Mutating a minibinder against a YbgC/FadM family thioesterase

The target was a YbgC/FadM family acyl-CoA thioesterase from Myxococcia: MPGTPGRFPVKVYYEDTDSLSVVYYANYLKYLERGRSEFFAAAGLAPWTLNEQGIIVAVYRADLTFLSPARLGDTLEVVTSVVEYTQHRLVLDQSIVRGKTRSVKGEISLVFLNRDLELREMPDMIAAWLREHWPNR

The starting design was a minibinder of 67 residues: RIRLRQELILTRSGGKIVAVTQVRAEVDSPAEAERVARQFERAGFREFSVREDDDGIYVIDFSFRLN

In silico complex, binder last:
Amino acid sequence: MPGTPGRFPVKVYYEDTDSLSVVYYANYLKYLERGRSEFFAAAGLAPWTLNEQGIIVAVYRADLTFLSPARLGDTLEVVTSVVEYTQHRLVLDQSIVRGKTRSVKGEISLVFLNRDLELREMPDMIAAWLREHWPNR
Amino acid sequence: RIRLRQELILTRSGGKIVAVTQVRAEVDSPAEAERVARQFERAGFREFSVREDDDGIYVIDFSFRLN
Repeated sequence: MPGTPGRFPVKVYYEDTDSLSVVYYANYLKYLERGRSEFFAAAGLAPWTLNEQGIIVAVYRADLTFLSPARLGDTLEVVTSVVEYTQHRLVLDQSIVRGKTRSVKGEISLVFLNRDLELREMPDMIAAWLREHWPNR
Repeated sequence: RIRLRQELILTRSGGKIVAVTQVRAEVDSPAEAERVARQFERAGFREFSVREDDDGIYVIDFSFRLN
């Protein structure tokens, strides 16, 4: 059964843009993070819920391509889907789109850490959710 | 065209884990390179390398300590 990508709307405000009204490159990273946070939150696996349990979800690697700038007043959508997962890693495909135009595409690899920032296995609750909603990955 | 690669580096130091994010930006003009550098420095990253490769691509490396 194929999983359904997460979709999270983001409005571009003054605080997100430089003097040319173009979104700061570093701010796209924040949009992607919000999109992933909401993707997990919809499943009851939000980062703030996991943090209370001593589980930190961290970006191990990200590979991003910036294709088209977003501007003040644009409404964007962060699209998140699962590419693959193992006992220790979760790989996501994330894009930021404005209508039919893609502003950012990326592949984001996540790992799981304890409070001491030591690597740990994917938590059972996340693994179970992935097997149910993103099988065959 | 701009590409970013981000990598988490975990190093044990003094009995604790130090977590550093490294970012490599690849851009195709010196104007974009300067713009990217200013934006990441404003976001708290420290630039530690800048070069132009054989293809005329500007490569900028940044780091940010998470803890």

The site centred on a target strand running from Ala58 to Phe66. The binder's first strand paired with it through backbone hydrogen bonds, while the binder's first helix lay against target Tyr24, Tyr25, Ala26 and Leu29. A target loop bearing Leu117 and Glu118 met binder Arg12, Ile17 and Asn67.

All structures and outcomes here were predicted computationally, and none was tested by experiment. Each step mutated the current lead, meaning the best binder so far, and was judged against it.

Step 1. Leucine 4 to phenylalanine came together with isoleucine 17 to tryptophan. Leu4, in the first strand, rested on target Leu64 and Phe66, and Ile17, in the second, on target Leu117. With both applied, predicted binding was greatly reduced, and the starting design stayed. Phe4 kept the old contacts and Trp17 also reached target Glu118, but binder Arg12 lost its salt bridge to that glutamate, and binder Phe40 left target Ala26. The larger rings may have crowded the interface, though neither was tested alone.

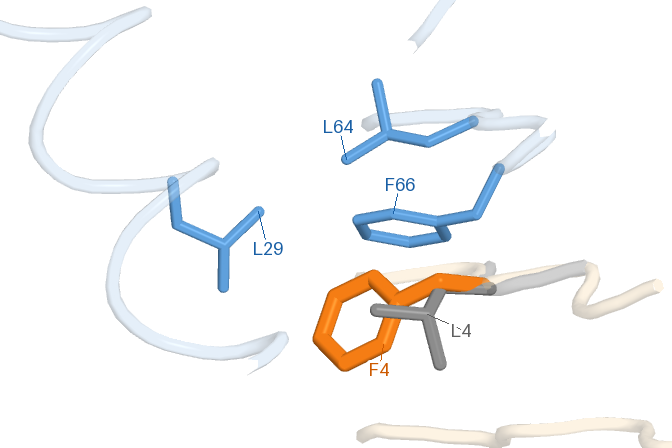
Leucine 4 to phenylalanine near target Leu29, Leu64 and Phe66, with the old side chain gray, the new one orange and target residues blue. Each close-up shows one of several predicted models, with close polar atoms joined by dashes; the text follows the consensus of the predictions, so the two can differ.

Step 2. Next came glutamine 39 to leucine, in the helix. Gln39 lay against target Tyr24 and Tyr25 and hydrogen-bonded to the latter's backbone. Recognition of the target was expected to deteriorate sharply should this mutation be made. Leu39 still touched both tyrosines, but its side chain could form no hydrogen bond, which probably mattered. Binder Glu32 also lost its bond to target Tyr25, and binder Phe40 its contact with target Ala26.

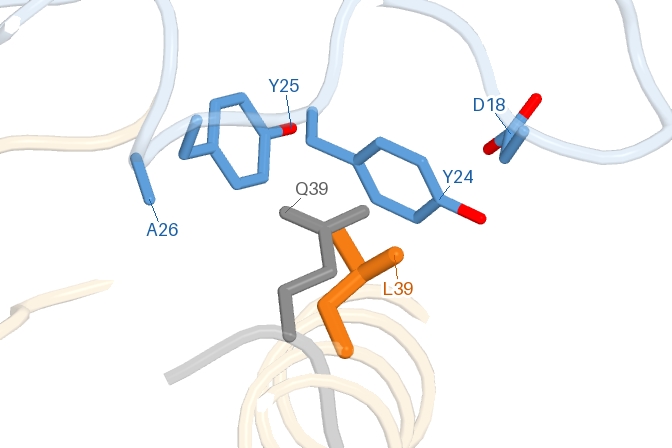
Glutamine 39 to leucine, beside target Tyr24, Tyr25 and Ala26.

Step 3. Arginine 1 to tyrosine was paired with isoleucine 17 to leucine. Arg1 only grazed target Phe66, while Ile17 sat on target Leu117. If both were made, binding was predicted to be far poorer. Tyr1 brushed target Thr65, and Leu17 touched target Leu117 and Glu118. These small differences did not explain the loss.

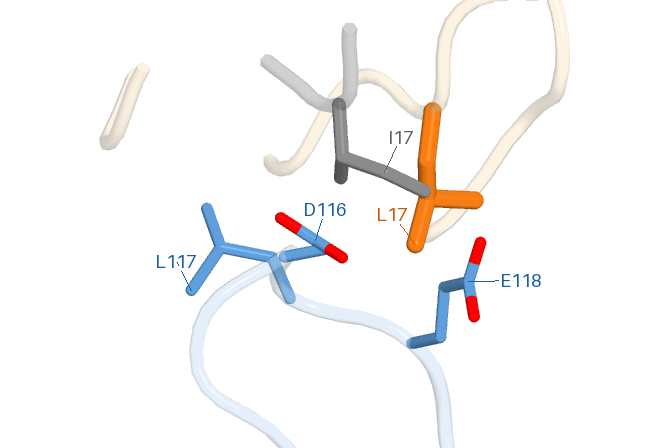
Isoleucine 17 to leucine, beside target Asp116, Leu117 and Glu118.

Step 4. Leucine 4 to tyrosine replaced the side chain lying on target Leu64 and Phe66. In the prediction, this left complex formation essentially unaffected, and the lead was unchanged. Tyr4 kept those contacts and the backbone bond to target Leu64, and reached target Leu29. The position apparently had room for a ring, although the extra contact brought no clear benefit.

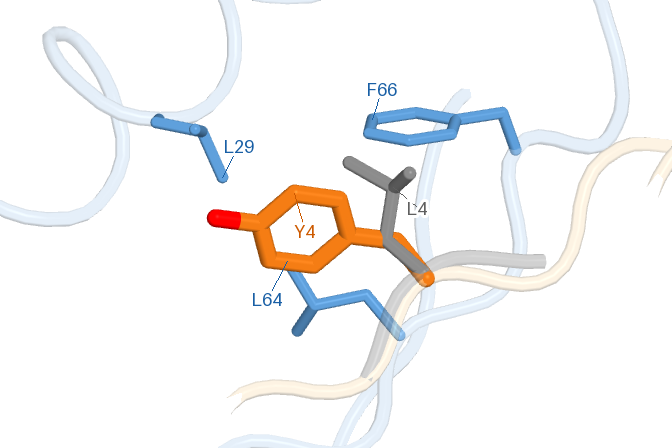
Leucine 4 to tyrosine, with target Leu29, Leu64 and Phe66.

Step 5. Leucine 10 to proline altered a first-strand residue in only light contact with target Leu113 and Leu117. The computed effect on binding was strongly unfavorable. The binder could no longer be placed reliably on the target. Proline, with its constrained backbone and missing amide hydrogen, may have disrupted the strand.

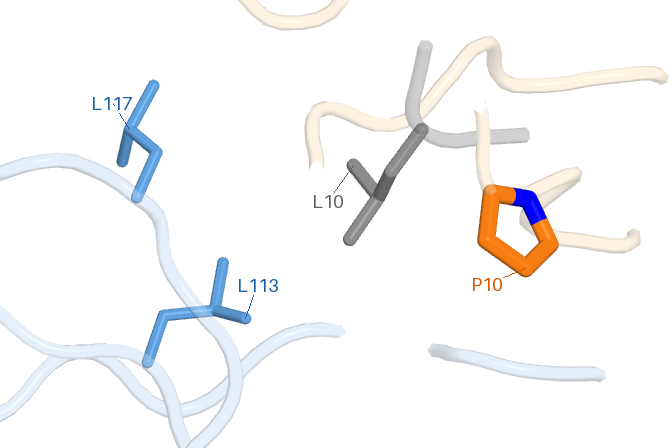
Leucine 10 to proline, near target Leu113 and Leu117.

Step 6. Leucine 8 to methionine changed a residue that both leaned on target Tyr60 and paired with its backbone. Once mutated, the binder was expected to grip far more loosely than the current lead. Met8 kept both interactions and added target Ala58, so the contacts gave no explanation. Perhaps the flexible, unbranched chain fitted less snugly.

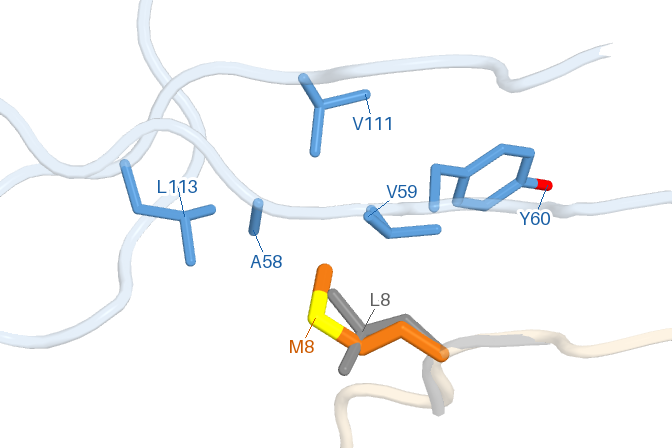
Leucine 8 to methionine, with target Ala58, Val59 and Tyr60.

Step 7. Leucine 8 to phenylalanine put a ring at the same position beside target Tyr60. With it applied, modelled binding was much reduced. No trustworthy arrangement of the complex emerged, possibly because the rigid ring needed more room than leucine.

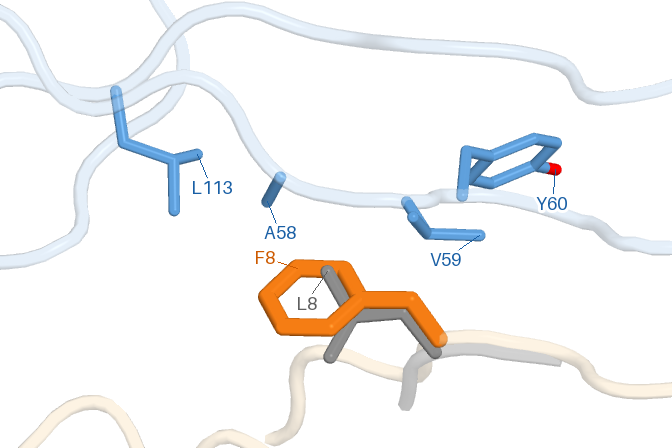
Leucine 8 to phenylalanine, near target Ala58, Tyr60 and Leu113.

Step 8. Arginine 1 to glutamate accompanied isoleucine 17 to leucine, at residues that had respectively skimmed target Phe66 and rested on target Leu117. Should both be made, recognition was predicted to deteriorate badly. Glu1 met target Thr65, Leu17 stayed on target Leu117, and binder Arg5 gained a salt bridge to target Asp63, none of which accounted for the drop. Leu17 was shared with step 3, making it a suspect, but it was never isolated.

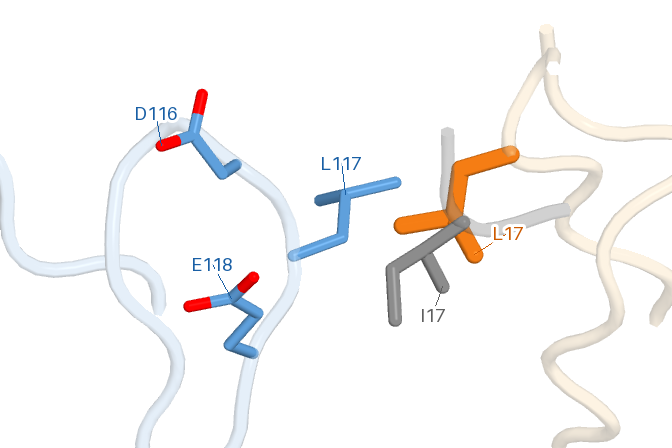
Isoleucine 17 to leucine, with target Asp116, Leu117 and Glu118.

Step 9. Glutamate 7 to leucine was combined with leucine 8 to proline. Glu7 scarcely reached target Tyr60 and Arg61, whereas Leu8 was backbone-bonded to that tyrosine. If both were made, computed binding was far poorer. Pro8 still touched the tyrosine but lost the bond, and the binder shifted, giving up backbone bonds to target Ala62 and Phe66 and the salt bridge to target Glu118. Proline plausibly loosened the strand pairing, though Leu7 may have contributed.

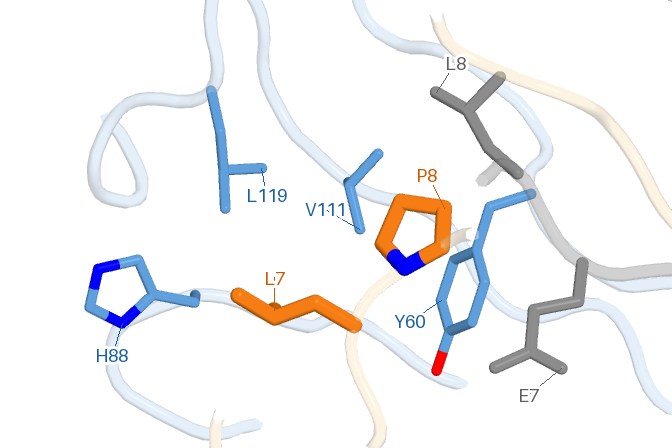
Leucine 8 to proline and glutamate 7 to leucine near target Tyr60, with the old binder laid onto the new pose.

Step 10. Isoleucine 2 to valine came with arginine 3 to lysine. Ile2 touched target Tyr25 and Phe66, pairing with the latter's backbone, and Arg3 formed a salt bridge with target Asp63. The pair was predicted to favor complex formation, and this design became the current lead. Val2 preserved the old contacts, while Lys3 merely brushed target Leu64 and Thr65. Binder Arg5 took over the salt bridge and lay along target Arg61, and binder Gln39 stopped packing against target Tyr25. The relocated bridge may have helped, but neither mutation could be credited alone.

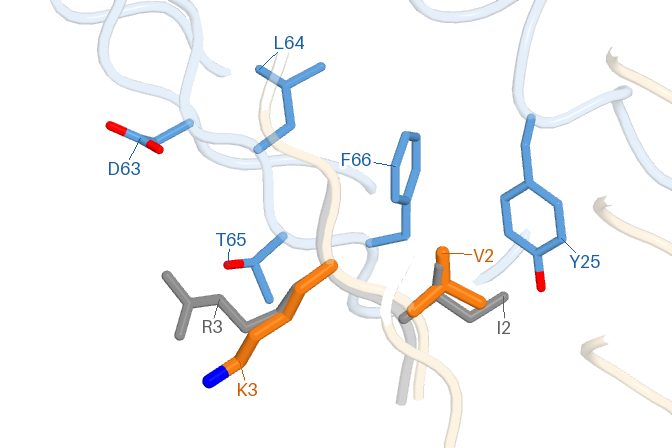
Isoleucine 2 to valine and arginine 3 to lysine, with target Tyr25, Asp63 and Phe66.

Step 11. Leucine 8 to isoleucine moved the branch point of the side chain lying on target Tyr60. Its predicted effect on binding was heavily unfavorable. The complex had no dependable geometry. Since the two residues matched in size and greasiness, shape was probably what counted.

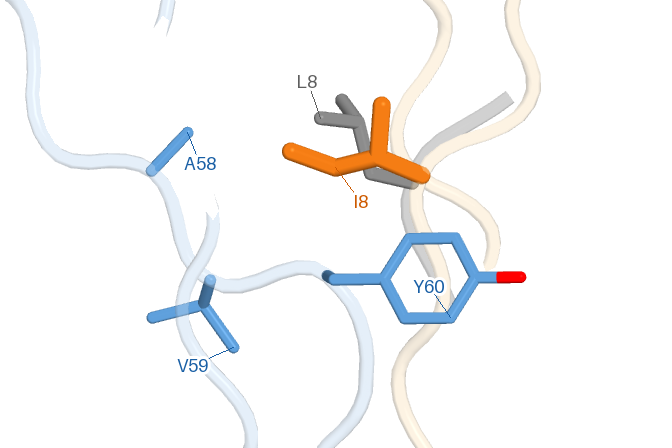
Leucine 8 to isoleucine, beside target Ala58, Val59 and Tyr60.

Step 12. Leucine 8 to histidine was joined by leucine 10 to alanine. Leu8 had pressed on target Tyr60, and Leu10 had just reached target Leu113 and Leu117. Once both were made, the modelled grip was much looser than the current lead's. The binder's placement became uncertain. Lost hydrophobic surface at either position could have been responsible.

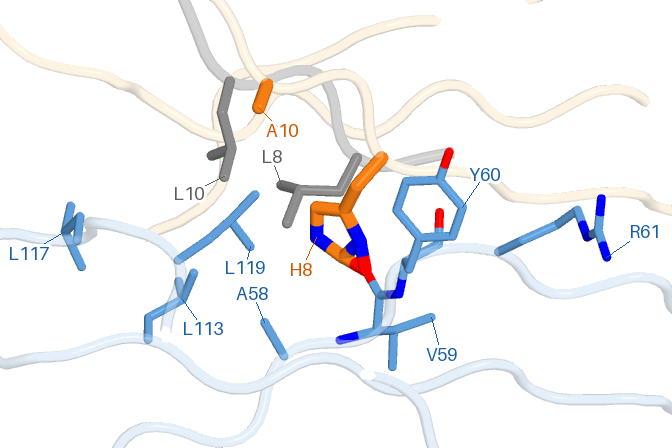
Leucine 8 to histidine and leucine 10 to alanine, near target Tyr60, Leu113 and Leu117.

Step 13. Leucine 8 to tryptophan brought the largest side chain to the contact with target Tyr60. With it in place, predicted binding was severely reduced. Again no reliable complex was found, consistent with a space suited to leucine's particular shape.

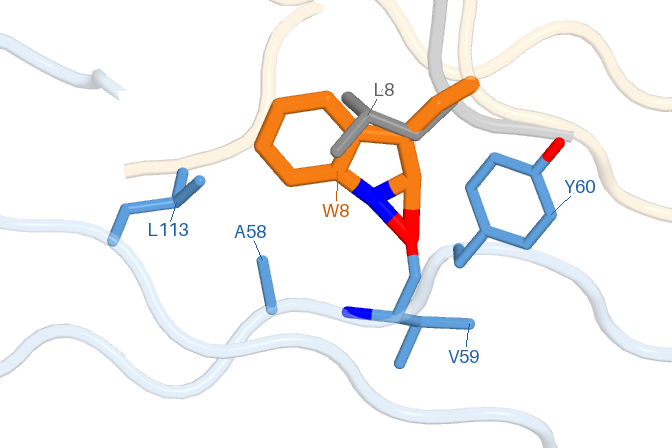
Leucine 8 to tryptophan, with target Ala58, Tyr60 and Leu113.

Step 14. Glutamine 6 to methionine changed a first-strand residue that engaged target Ala62 only through the backbone. Should it be made, recognition was expected to improve, and the mutation was carried forward. Met6 kept the backbone pairing and settled against target Leu29 and Ala62, while binder Lys3 and Leu4 gained packing against target Thr65 and Leu64, respectively. A nonpolar chain probably suited this hydrophobic patch better than an amide.

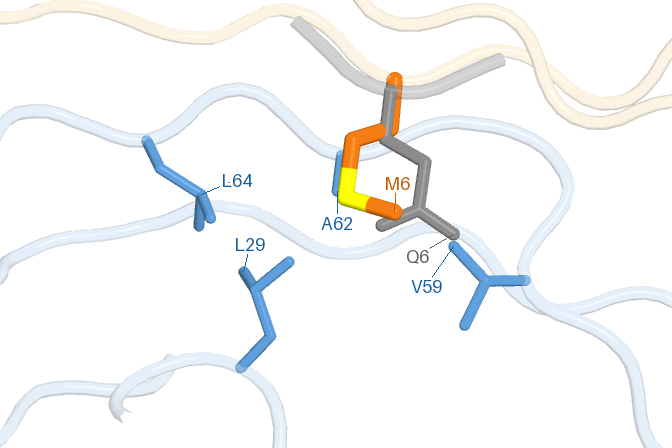
Glutamine 6 to methionine, among target Leu29, Val59, Ala62 and Leu64.

Step 15. Isoleucine 17 to proline replaced a residue that by now touched target Leu117 and Glu118. If it was made, binding was predicted to be comparable, so the lead kept isoleucine. Pro17 met target Asp116 and Leu117. Proline was perhaps tolerated because this position lay outside the strand that paired with the target.

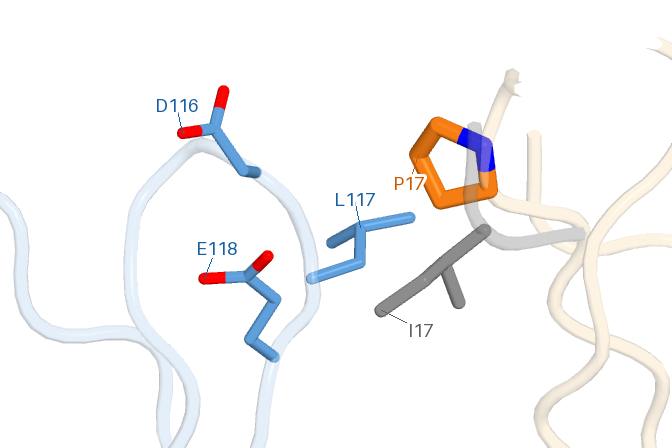
Isoleucine 17 to proline, beside target Asp116, Leu117 and Glu118.

Step 16. Arginine 1 to lysine altered the binder's first residue, which skimmed target Thr65, Phe66 and Leu67. This left modelled complex formation about the same and was not adopted. Lys1 made the same faint contacts, suggesting that little depended on them.

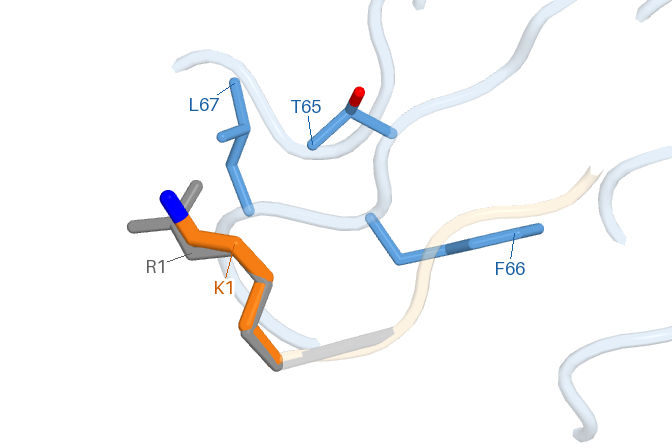
Arginine 1 to lysine, near target Thr65, Phe66 and Leu67.

Step 17. Arginine 5 to lysine changed the residue that bridged to target Asp63 and lay against the like-charged target Arg61. The computed effect on binding was roughly null, and Arg5 stayed. Lys5 kept the salt bridge but shed both the packing and the close positive neighbor, changes that may have offset each other.

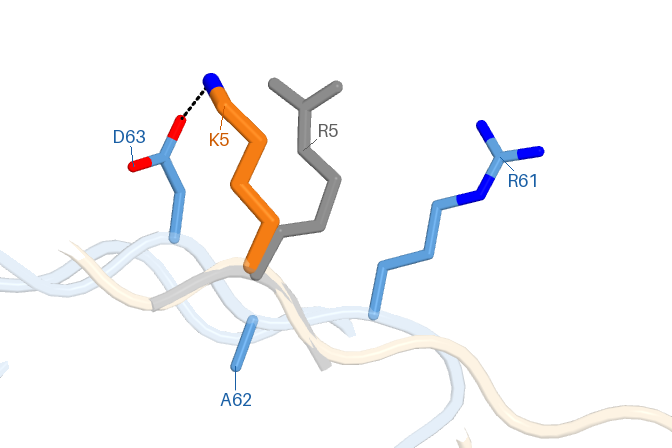
Arginine 5 to lysine, with target Arg61, Ala62 and Asp63.

Step 18. Arginine 1 to isoleucine removed a charge from the glancing contact with target Thr65, Phe66 and Leu67. Once mutated, the binder was expected to grip about as tightly as the current lead, which was retained. Ile1 rested on target Leu67, a contact probably too peripheral to matter.

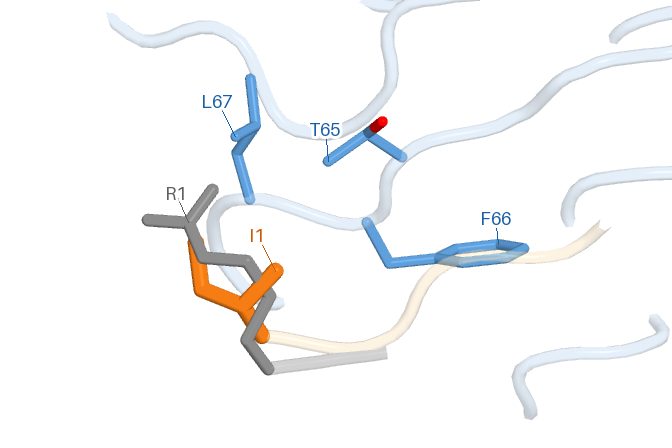
Arginine 1 to isoleucine, beside target Thr65, Phe66 and Leu67.

Step 19. Glutamine 39 to aspartate changed the helix residue then touching target Tyr24 and hydrogen-bonded to the backbone of target Tyr25. With it applied, predicted binding was enhanced, giving a new lead. Asp39 kept the bond and lay against both tyrosines. Binder Arg35 and Phe40 gained packing against target Tyr25, and binder Arg42 against target Tyr24, while binder Lys3 and Glu32 lost some. Unlike leucine, the short aspartate could accept a hydrogen bond, and it may have seated the helix more closely.

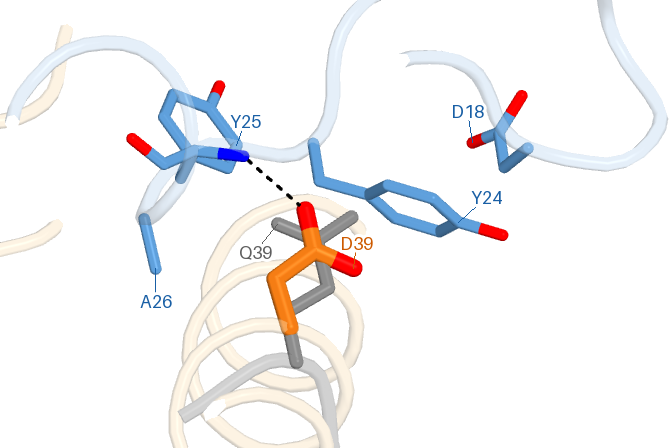
Glutamine 39 to aspartate, with target Asp18, Tyr24, Tyr25 and Ala26.

That design was the best overall, and was predicted to bind far better than the start. It carried isoleucine 2 to valine, arginine 3 to lysine, glutamine 6 to methionine and glutamine 39 to aspartate.

Its sequence was: RVKLRMELILTRSGGKIVAVTQVRAEVDSPAEAERVARDFERAGFREFSVREDDDGIYVIDFSFRLN

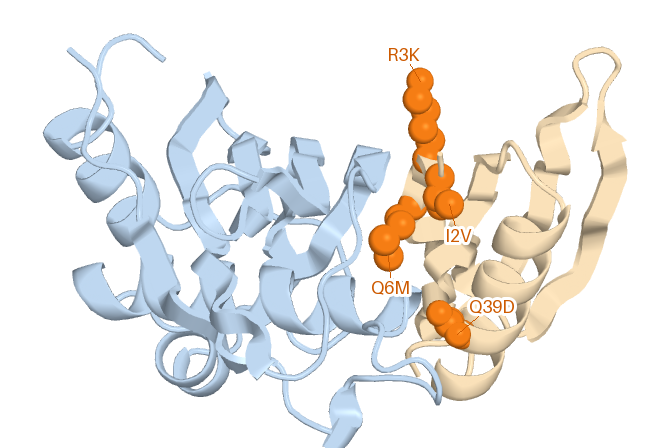
The whole final complex, with the target pale blue, the binder pale orange and side chains that differ from the start as orange spheres.

So what did this target want? The predictions favored an intact binder strand, with positions 2, 4, 6 and 8 backbone-bonded to target Phe66, Leu64, Ala62 and Tyr60, respectively. They favored hydrophobic side chains along that face: valine at 2, tested only alongside Lys3, leucine or tyrosine at 4, methionine at 6, and specifically leucine at 8. Either arginine or lysine at binder position 5 served to pair with target Asp63.

In the binder's helix, they favored a short hydrogen-bond acceptor at 39, with neighboring residues gathered around target Tyr24 and Tyr25. The best design also had salt bridges from binder Arg12 to target Glu118 and from binder Arg38 to target Asp18, though neither was tested directly.

The predictions argued against proline at binder position 10, leucine at 39, and every replacement tried at 8. Binder position 1 accepted lysine or isoleucine, and 17 accepted proline, but leucine or tryptophan at 17 appeared only in double mutants that fared far worse. Extra contacts alone were no guarantee of better predicted binding.